Student: The target is a bacterial acylphosphatase: MTHRQIQTHVLVTGRVQGVSYRAATRKMALQLNLRGWVRNLPDGRVEAVFAGVEPSVHAMVAWCQRGPLHAAVSDVATARQPIEAFSGFDIRPTPPAPQDPPDAATE

The starting nanobody is: EVQLVESGGGLVQPGGSLTLSCAASGFTFDKYLMAWYRQAPGKKRELVAYIFDDGISGYMKSVKGRFTISRDNAKNSVYLQMNSLRAEDTAVYYCAAISFDTAEVYWGQGTLVTVSS

The two are predicted to dock like this:
């Protein structure tokens, strides 16, 4: 093991679905030698986990504020997580919607 | 054609300083994340520092506080100021441009930095 690894959970709010956000996230993460995953959430957000060397994770999070060409990002929330083993960087399916998400405050 | 040309490498004593430069041509510079990577013999290429078009930047832990990345969008150039150099900084340093929109990457040919007595 050559370098310290970190893992960061990310929630992206804005006009971020239907703009190729997940595909662009996967491409950028792979260029930065990151592992993890990205998915759409039923409430319209994009969720991701990035694992890798610290400067690469930080660059990836900074990219999330911009997103691909047609995205309009309004917020990126981050939290450090314990490191997990991932074999690559995957696009995961959207989980089922909870019963109450339209009435819950988001942000 | 896309070109990245590094310069400023050389032999320096421990504790010394060098400034690396990377001149870019053939693309819209402000659409790219610019970065310096390095590769020591027998090691994997590693990200040293990155800088976004608006100046947001970051560093690998072992160089933070010693190296400073900067860019001049008007001159299509990126720089790496390296201070307090150590033998472990010996490597070929590569300039890279990574498209914000497509994640395509372009690499320079590299410039050798040797830190030795």
């Amino acid at each position: 093991m050559t370098h310290r690894q970190i893992q960061t959970h990310v929630l992206v709010t804005g006009r971020v679905q239907g703009v190729s956000y997940r595909a662009a996230t996967r491409k950028m993460a792979l260029q930065l030698n990151l592992r993890g995953w990205v998915r759409n959430l039923p409430d319209g957000r994009v969720e991701a986990v990035f694992a890798g060397v610290e400067p690469s994770v930080h660059a990836m999070v900074a990219w999330c504020q911009r997103g691909p060409l047609h995205a309009a990002v309004s917020d990126v929330a981050t939290a450090r997580q314990p490191i997990e083993a991932f074999s690559g960087f995957d696009i995961r399916p959207t989980p089922p919607a909870p019963q109450d998400p339209p009435d819950a405050a988001t942000e | 054609e896309v070109q990245l040309v590094e310069s400023g490498g050389g032999l320096v004593q421990p504790g010394g300083s060098l400034t690396l430069s990377c001149a870019a041509s053939g693309f819209t510079f402000d659409k790219y994340l610019m970065a310096w990577y390095r590769q020591a013999p027998g090691k994997k290429r590693e990200l040293v520092a990155y800088i976004f078009d608006d100046g947001i930047s970051g560093y690998m832990k072992s160089v933070k506080g010693r190296f400073t990345i900067s860019r001049d969008n008007a001159k299509n150039s990126v720089y790496l100021q390296m201070n307090s150099l150590r033998a472990e900084d010996t490597a070929v340093y590569y300039c890279a441009a990574i498209s914000f929109d497509t994640a395509e990457v372009y690499w320079g040919q590299g410039t050798l930095v040797t830190v030795s007595s």

Tutor: Every structure and effect on binding here is computed, not measured.

Student: Numbering sequentially along each chain, what does V105L in the binder's CDR3 do?

Tutor: It brings a large predicted gain and becomes the working design. Valine and leucine both rest against target Gln31, so the longer leucine probably fills that space better.

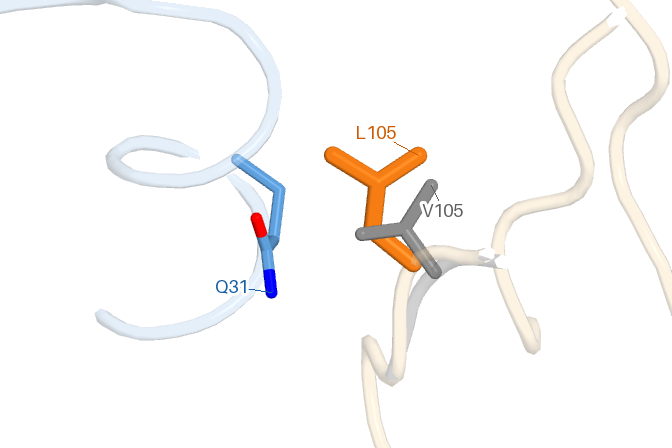
V105L beside target Gln31, with the old side chain gray, the new one orange and the target blue. These views use one predicted model apiece and draw its polar contacts as dashes; the text counts only contacts that most of the models share.

Student: What about F52D in CDR2?

Tutor: It ranks far lower and is dropped. Binder Phe52 lies against target Ala62, Trp63 and Arg66, whereas the aspartate variant cannot be placed reliably. A small, charged group seems ill suited to that largely nonpolar surface.

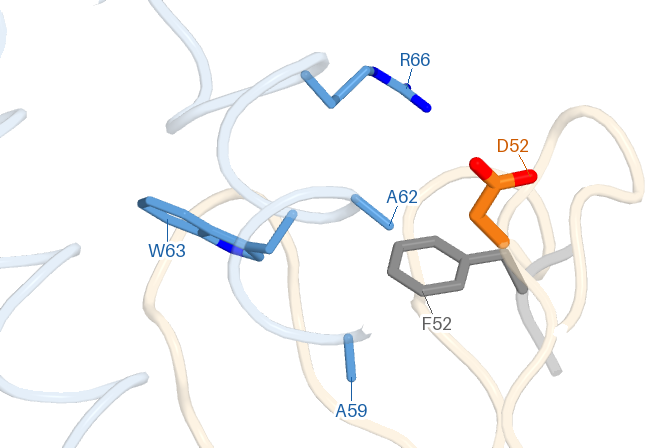
F52D with target Ala59, Ala62, Trp63 and Arg66.

Student: And F52I+Y59L, both in CDR2?

Tutor: The pair ranks lower and is set aside. Ile52 only grazes target Ala62, giving up the ring's broad contact, while Leu59, like tyrosine, skims target Pro55. A new backbone hydrogen bond from binder Asp30 to target Arg66 apparently cannot compensate.

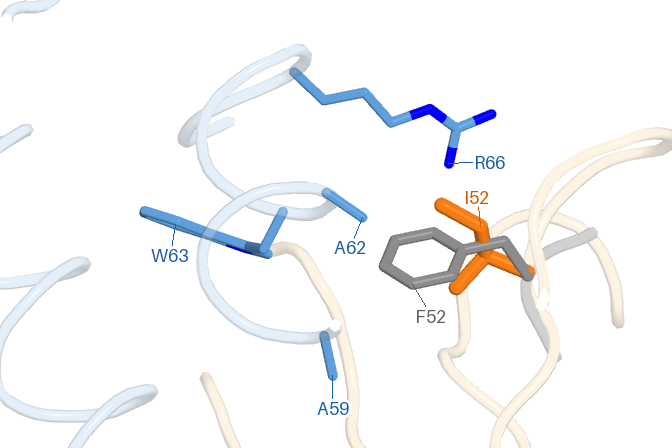
F52I with target Ala59, Ala62, Trp63 and Arg66.

Student: How does I98D+L105F in CDR3 fare?

Tutor: The calculation strongly disfavors it. The working design keeps Ile98 against target Met28 and Leu105 against target Gln31; the variant has no dependable placement. Burying a charge or crowding in a ring could each be responsible.

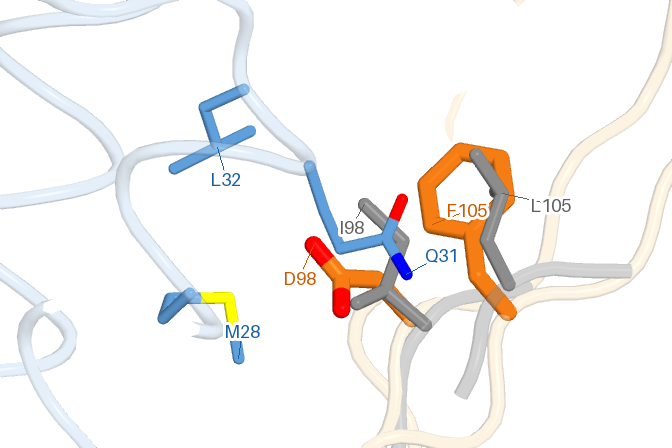
I98D+L105F laid onto the earlier pose, with target Met28, Gln31 and Leu32.

Student: What happens with D53W+I98L?

Tutor: That round is a large predicted loss, so neither stays. Tryptophan cannot make the salt bridge from CDR2's Asp53 to target Arg66, and leucine alters the branching beside target Met28. With the variant's position uncertain, both explanations are tentative.

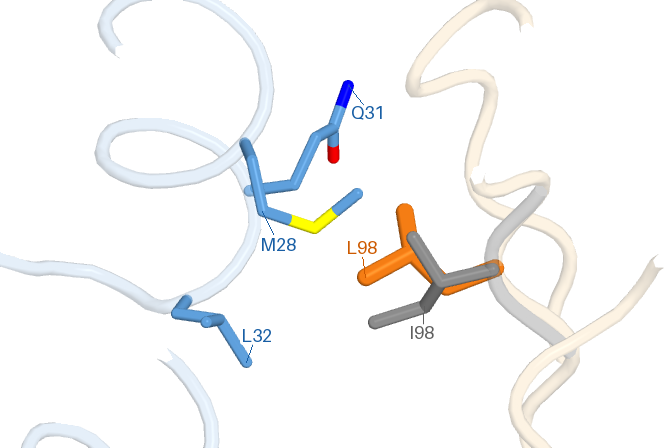
I98L with target Met28, Gln31 and Leu32.

Student: And F52I+I98V?

Tutor: It ranks far lower and is discarded. No reliable complex emerges, perhaps because the side chains covering target Trp63 and Met28 both shrink. F52I cost less alongside Y59L, which suggests, without proving, that Val98 adds to the loss.

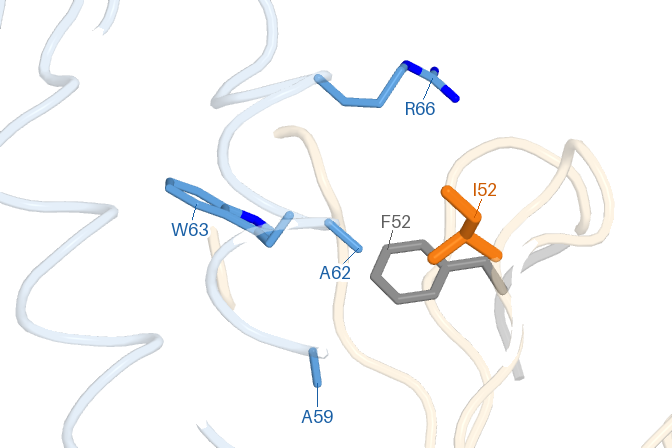
F52I near target Ala59, Ala62, Trp63 and Arg66.

Student: What does D53S+D101S do?

Tutor: It is predicted to diminish binding sharply, so both aspartates stay. The serines make no lasting target contact, whereas Asp53 pairs with target Arg66 and CDR3's Asp101 brushes target Leu69. Binder Thr102 also loses its backbone hydrogen bond to target Lys27. The missing charge pair is a plausible contributor.

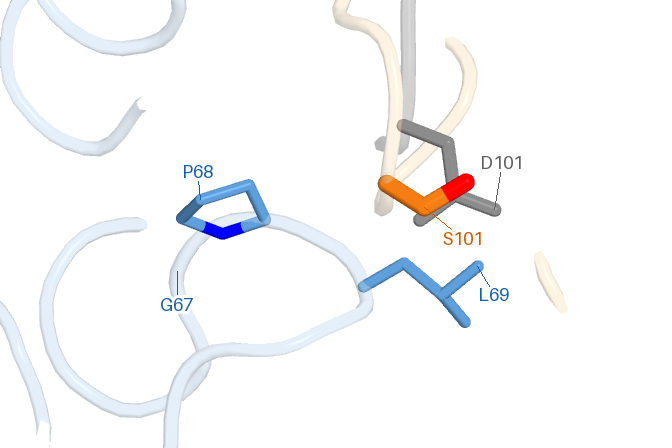
D101S with target Gly67, Pro68 and Leu69.

Student: How about F100W in CDR3?

Tutor: It ranks lower and is not kept. Phe100 makes a backbone hydrogen bond to target Trp63 and leans on target Arg66. Tryptophan touches both and hydrogen-bonds to the backbone of target Gly67, but the bond to Trp63 goes, as does binder Thr102's to target Lys27. The bigger ring may displace the loop.

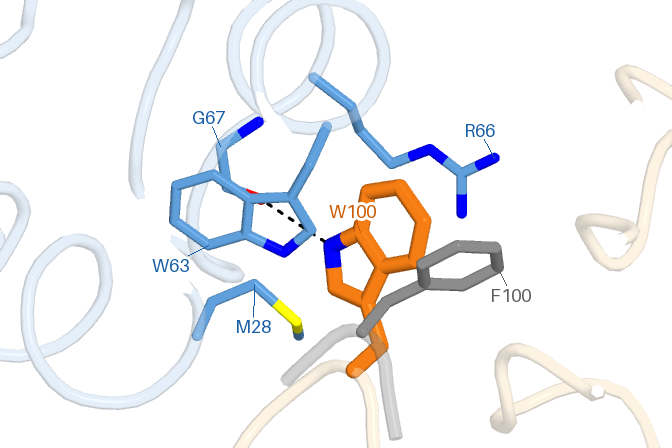
F100W with target Met28, Trp63, Arg66 and Gly67.

Student: And D54E in CDR2?

Tutor: It is expected to reduce affinity greatly, so aspartate remains. Asp54 only brushes target Arg66, and glutamate, with the same charge and one more carbon, holds no steady contact. So small a difference does not explain the size of the loss.

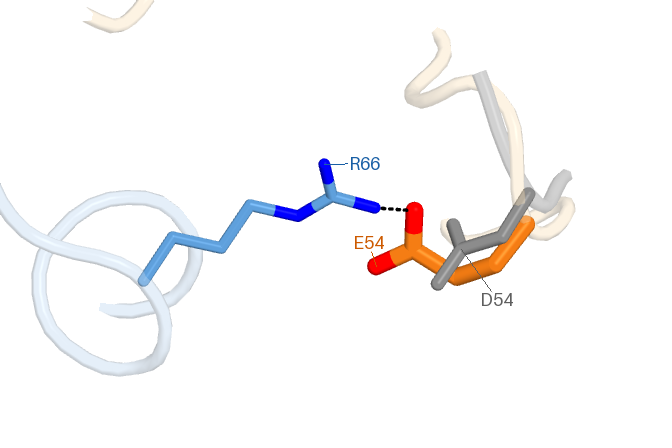
D54E with target Arg66.

Student: What comes of K31D+F100L?

Tutor: The pair ranks higher and joins the working design. Leu100 preserves phenylalanine's contacts with target Trp63 and Arg66, while position 31, in CDR1, has no steady partner before or after. Binder Met60 gains contact with target His3, and binder Thr102 loses its bond to target Lys27. Either a better-fitting leucine or the more negative charge might help.

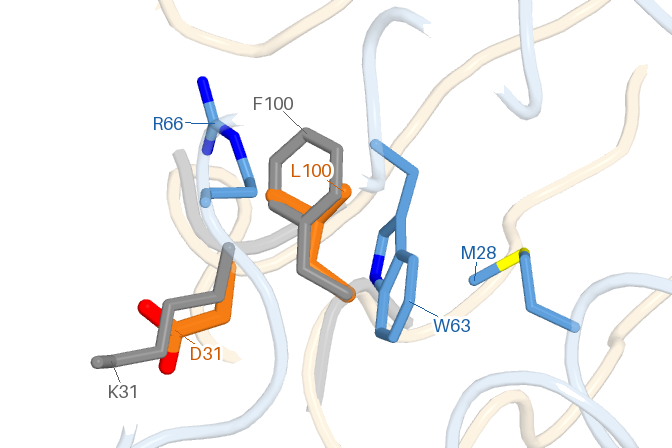
K31D+F100L with target Met28, Trp63 and Arg66.

Student: What about Y59L+I98M?

Tutor: It is heavily disfavored by the calculation and dropped. Position 59 still skims target Pro55, and Met98 reaches target Gln31 as well as Met28, but binder Met60 leaves target Pro55's neighborhood unexplained no further than losing its contact with target His3. Flexible methionine may fit less snugly than isoleucine, though neither substitution is tested alone.

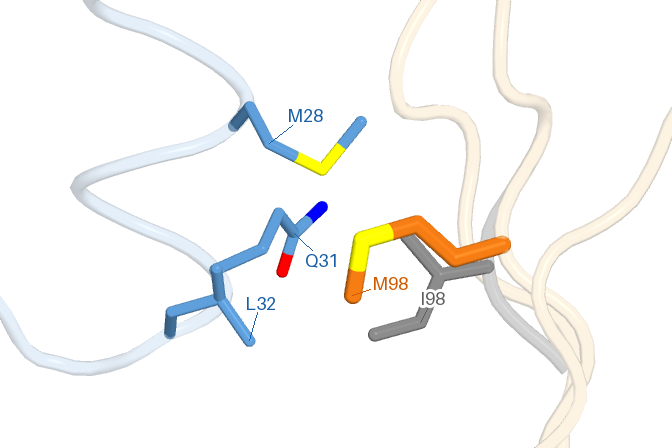
I98M with target Met28, Gln31 and Leu32.

Student: And S99G+D101Y in CDR3?

Tutor: Together they are predicted to boost binding, and both carry forward. Gly99, like serine, grazes target Met28. Asp101 at this stage touches target Leu69 and hydrogen-bonds to its backbone; Tyr101 instead covers target Pro68 and Leu69. Binder Met60 loses target His3 here too. The ring probably suits that nonpolar loop, and glycine may help it settle.

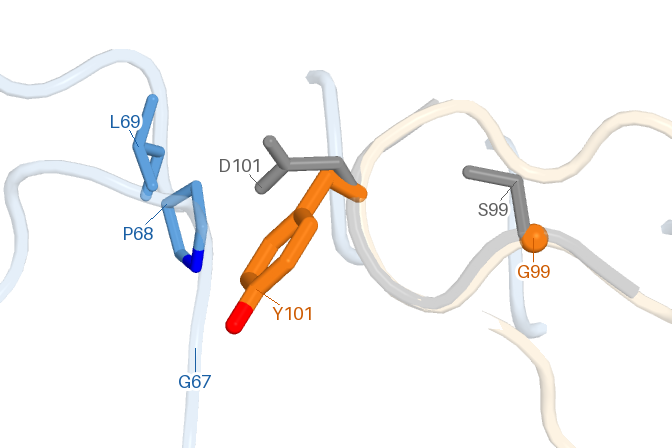
S99G+D101Y with target Gly67, Pro68 and Leu69.

Student: What does Y59F change?

Tutor: The ranking is essentially level, so tyrosine stays. Either ring scarcely reaches target Pro55, suggesting the hydroxyl contributes little.

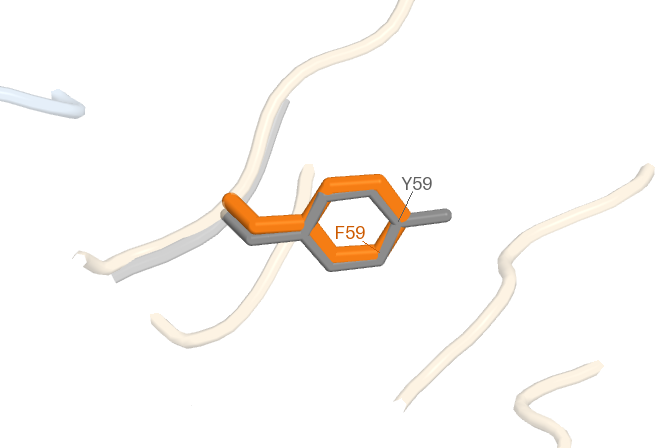
Y59F, with no target residue close enough to draw.

Student: How does L100M+Y101L compare?

Tutor: It roughly ties, leaving the working design unchanged. Met100 retains the contacts with target Trp63 and Arg66, Leu101 still covers target Pro68 and Leu69, and binder Tyr50 picks up target His58. Both positions seem to accept more than one hydrophobic side chain.

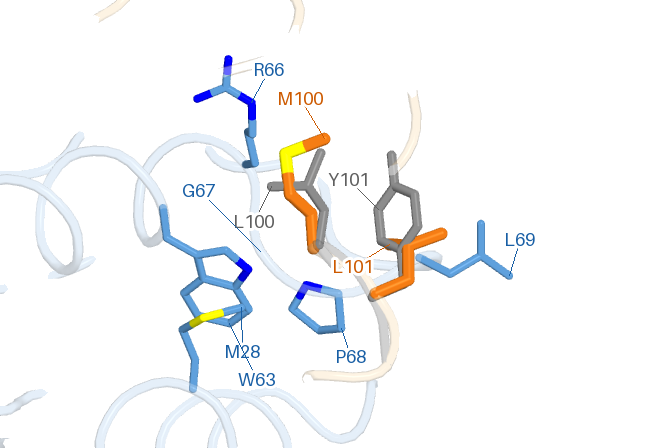
L100M+Y101L with target Met28, Trp63, Arg66, Gly67, Pro68 and Leu69.

Student: And I56W+G99Y?

Tutor: A large predicted loss rules that round out. In CDR2, Ile56 grazes target Ala62, while Trp56 grazes target His58 instead. Tyr99 loses glycine's light touch on target Met28, and the binder's framework Leu47 comes away from target Pro55 and Ser56. The added bulk may shift the whole nanobody.

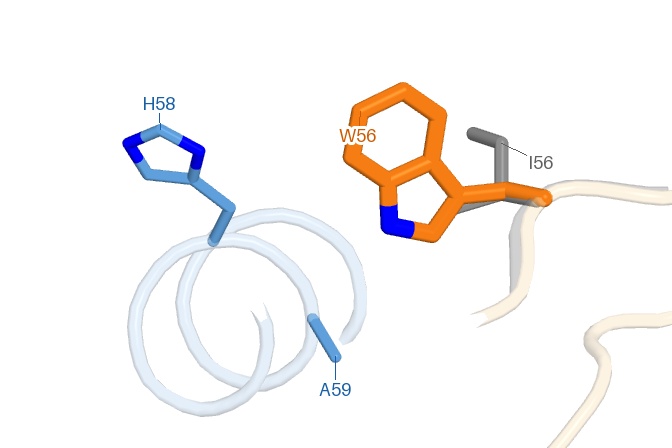
I56W with target His58 and Ala59, the old binder laid onto the new pose.

Student: What about A103H+L105S in CDR3?

Tutor: It ranks lower and is not adopted. His103 keeps alanine's contact with target Lys27 and backbone hydrogen bond to target Gln31, adding target Ala24 and Trp63. Ser105 hydrogen-bonds to Gln31 instead of packing against it. Losing leucine's bulk may outweigh these additions, or histidine may crowd the site.

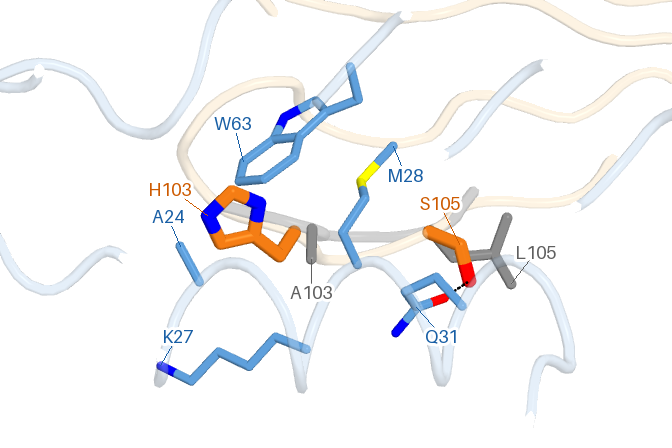
A103H+L105S with target Ala24, Lys27, Met28, Gln31 and Trp63.

Student: Which design ranks highest overall?

Tutor: The one carrying K31D+S99G+F100L+D101Y+V105L, which ranks far above the start and has a confidently predicted interface: EVQLVESGGGLVQPGGSLTLSCAASGFTFDDYLMAWYRQAPGKKRELVAYIFDDGISGYMKSVKGRFTISRDNAKNSVYLQMNSLRAEDTAVYYCAAIGLYTAELYWGQGTLVTVSS

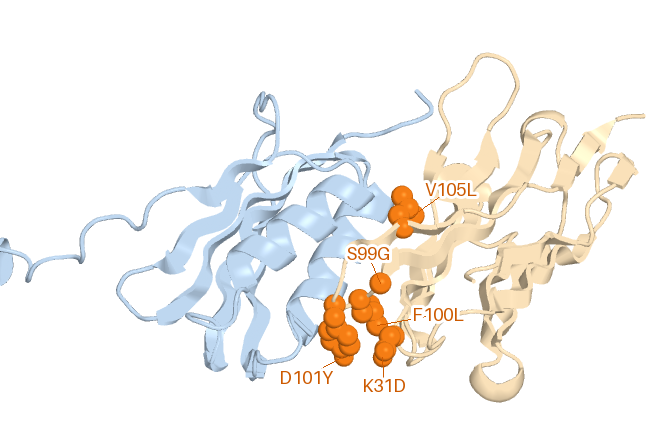
The final complex, target pale blue and binder pale orange, with side chains that differ from the start as orange spheres.

Student: So what does this target want from a binder?

Tutor: The predictions favor well-sized hydrophobic side chains against its helices: binder Phe52 on target Ala62, Trp63 and Arg66, Ile98 on target Met28, and Leu105 on target Gln31, the only gain traced to a single substitution. Leucine or methionine suits binder position 100, and tyrosine or leucine at 101 covers the target's Pro68 and Leu69.

They also favor aspartates at binder positions 53 and 54, both salt-bridged to target Arg66 in the final model, and backbone hydrogen bonds from binder Leu100 and Ala103 to target Trp63 and Gln31. Binder Glu46, Leu47 and Tyr50 extend the interface over target His3, Pro55, Ser56 and Ala59.

The calculation disfavors shrinking binder Phe52, lengthening Asp54 and placing tryptophan at 100. On the less certain evidence of paired substitutions, it also disfavors replacing Asp53 or Ile98 and adding large rings at 56 and 99. Extra contacts alone do not ensure a higher rank.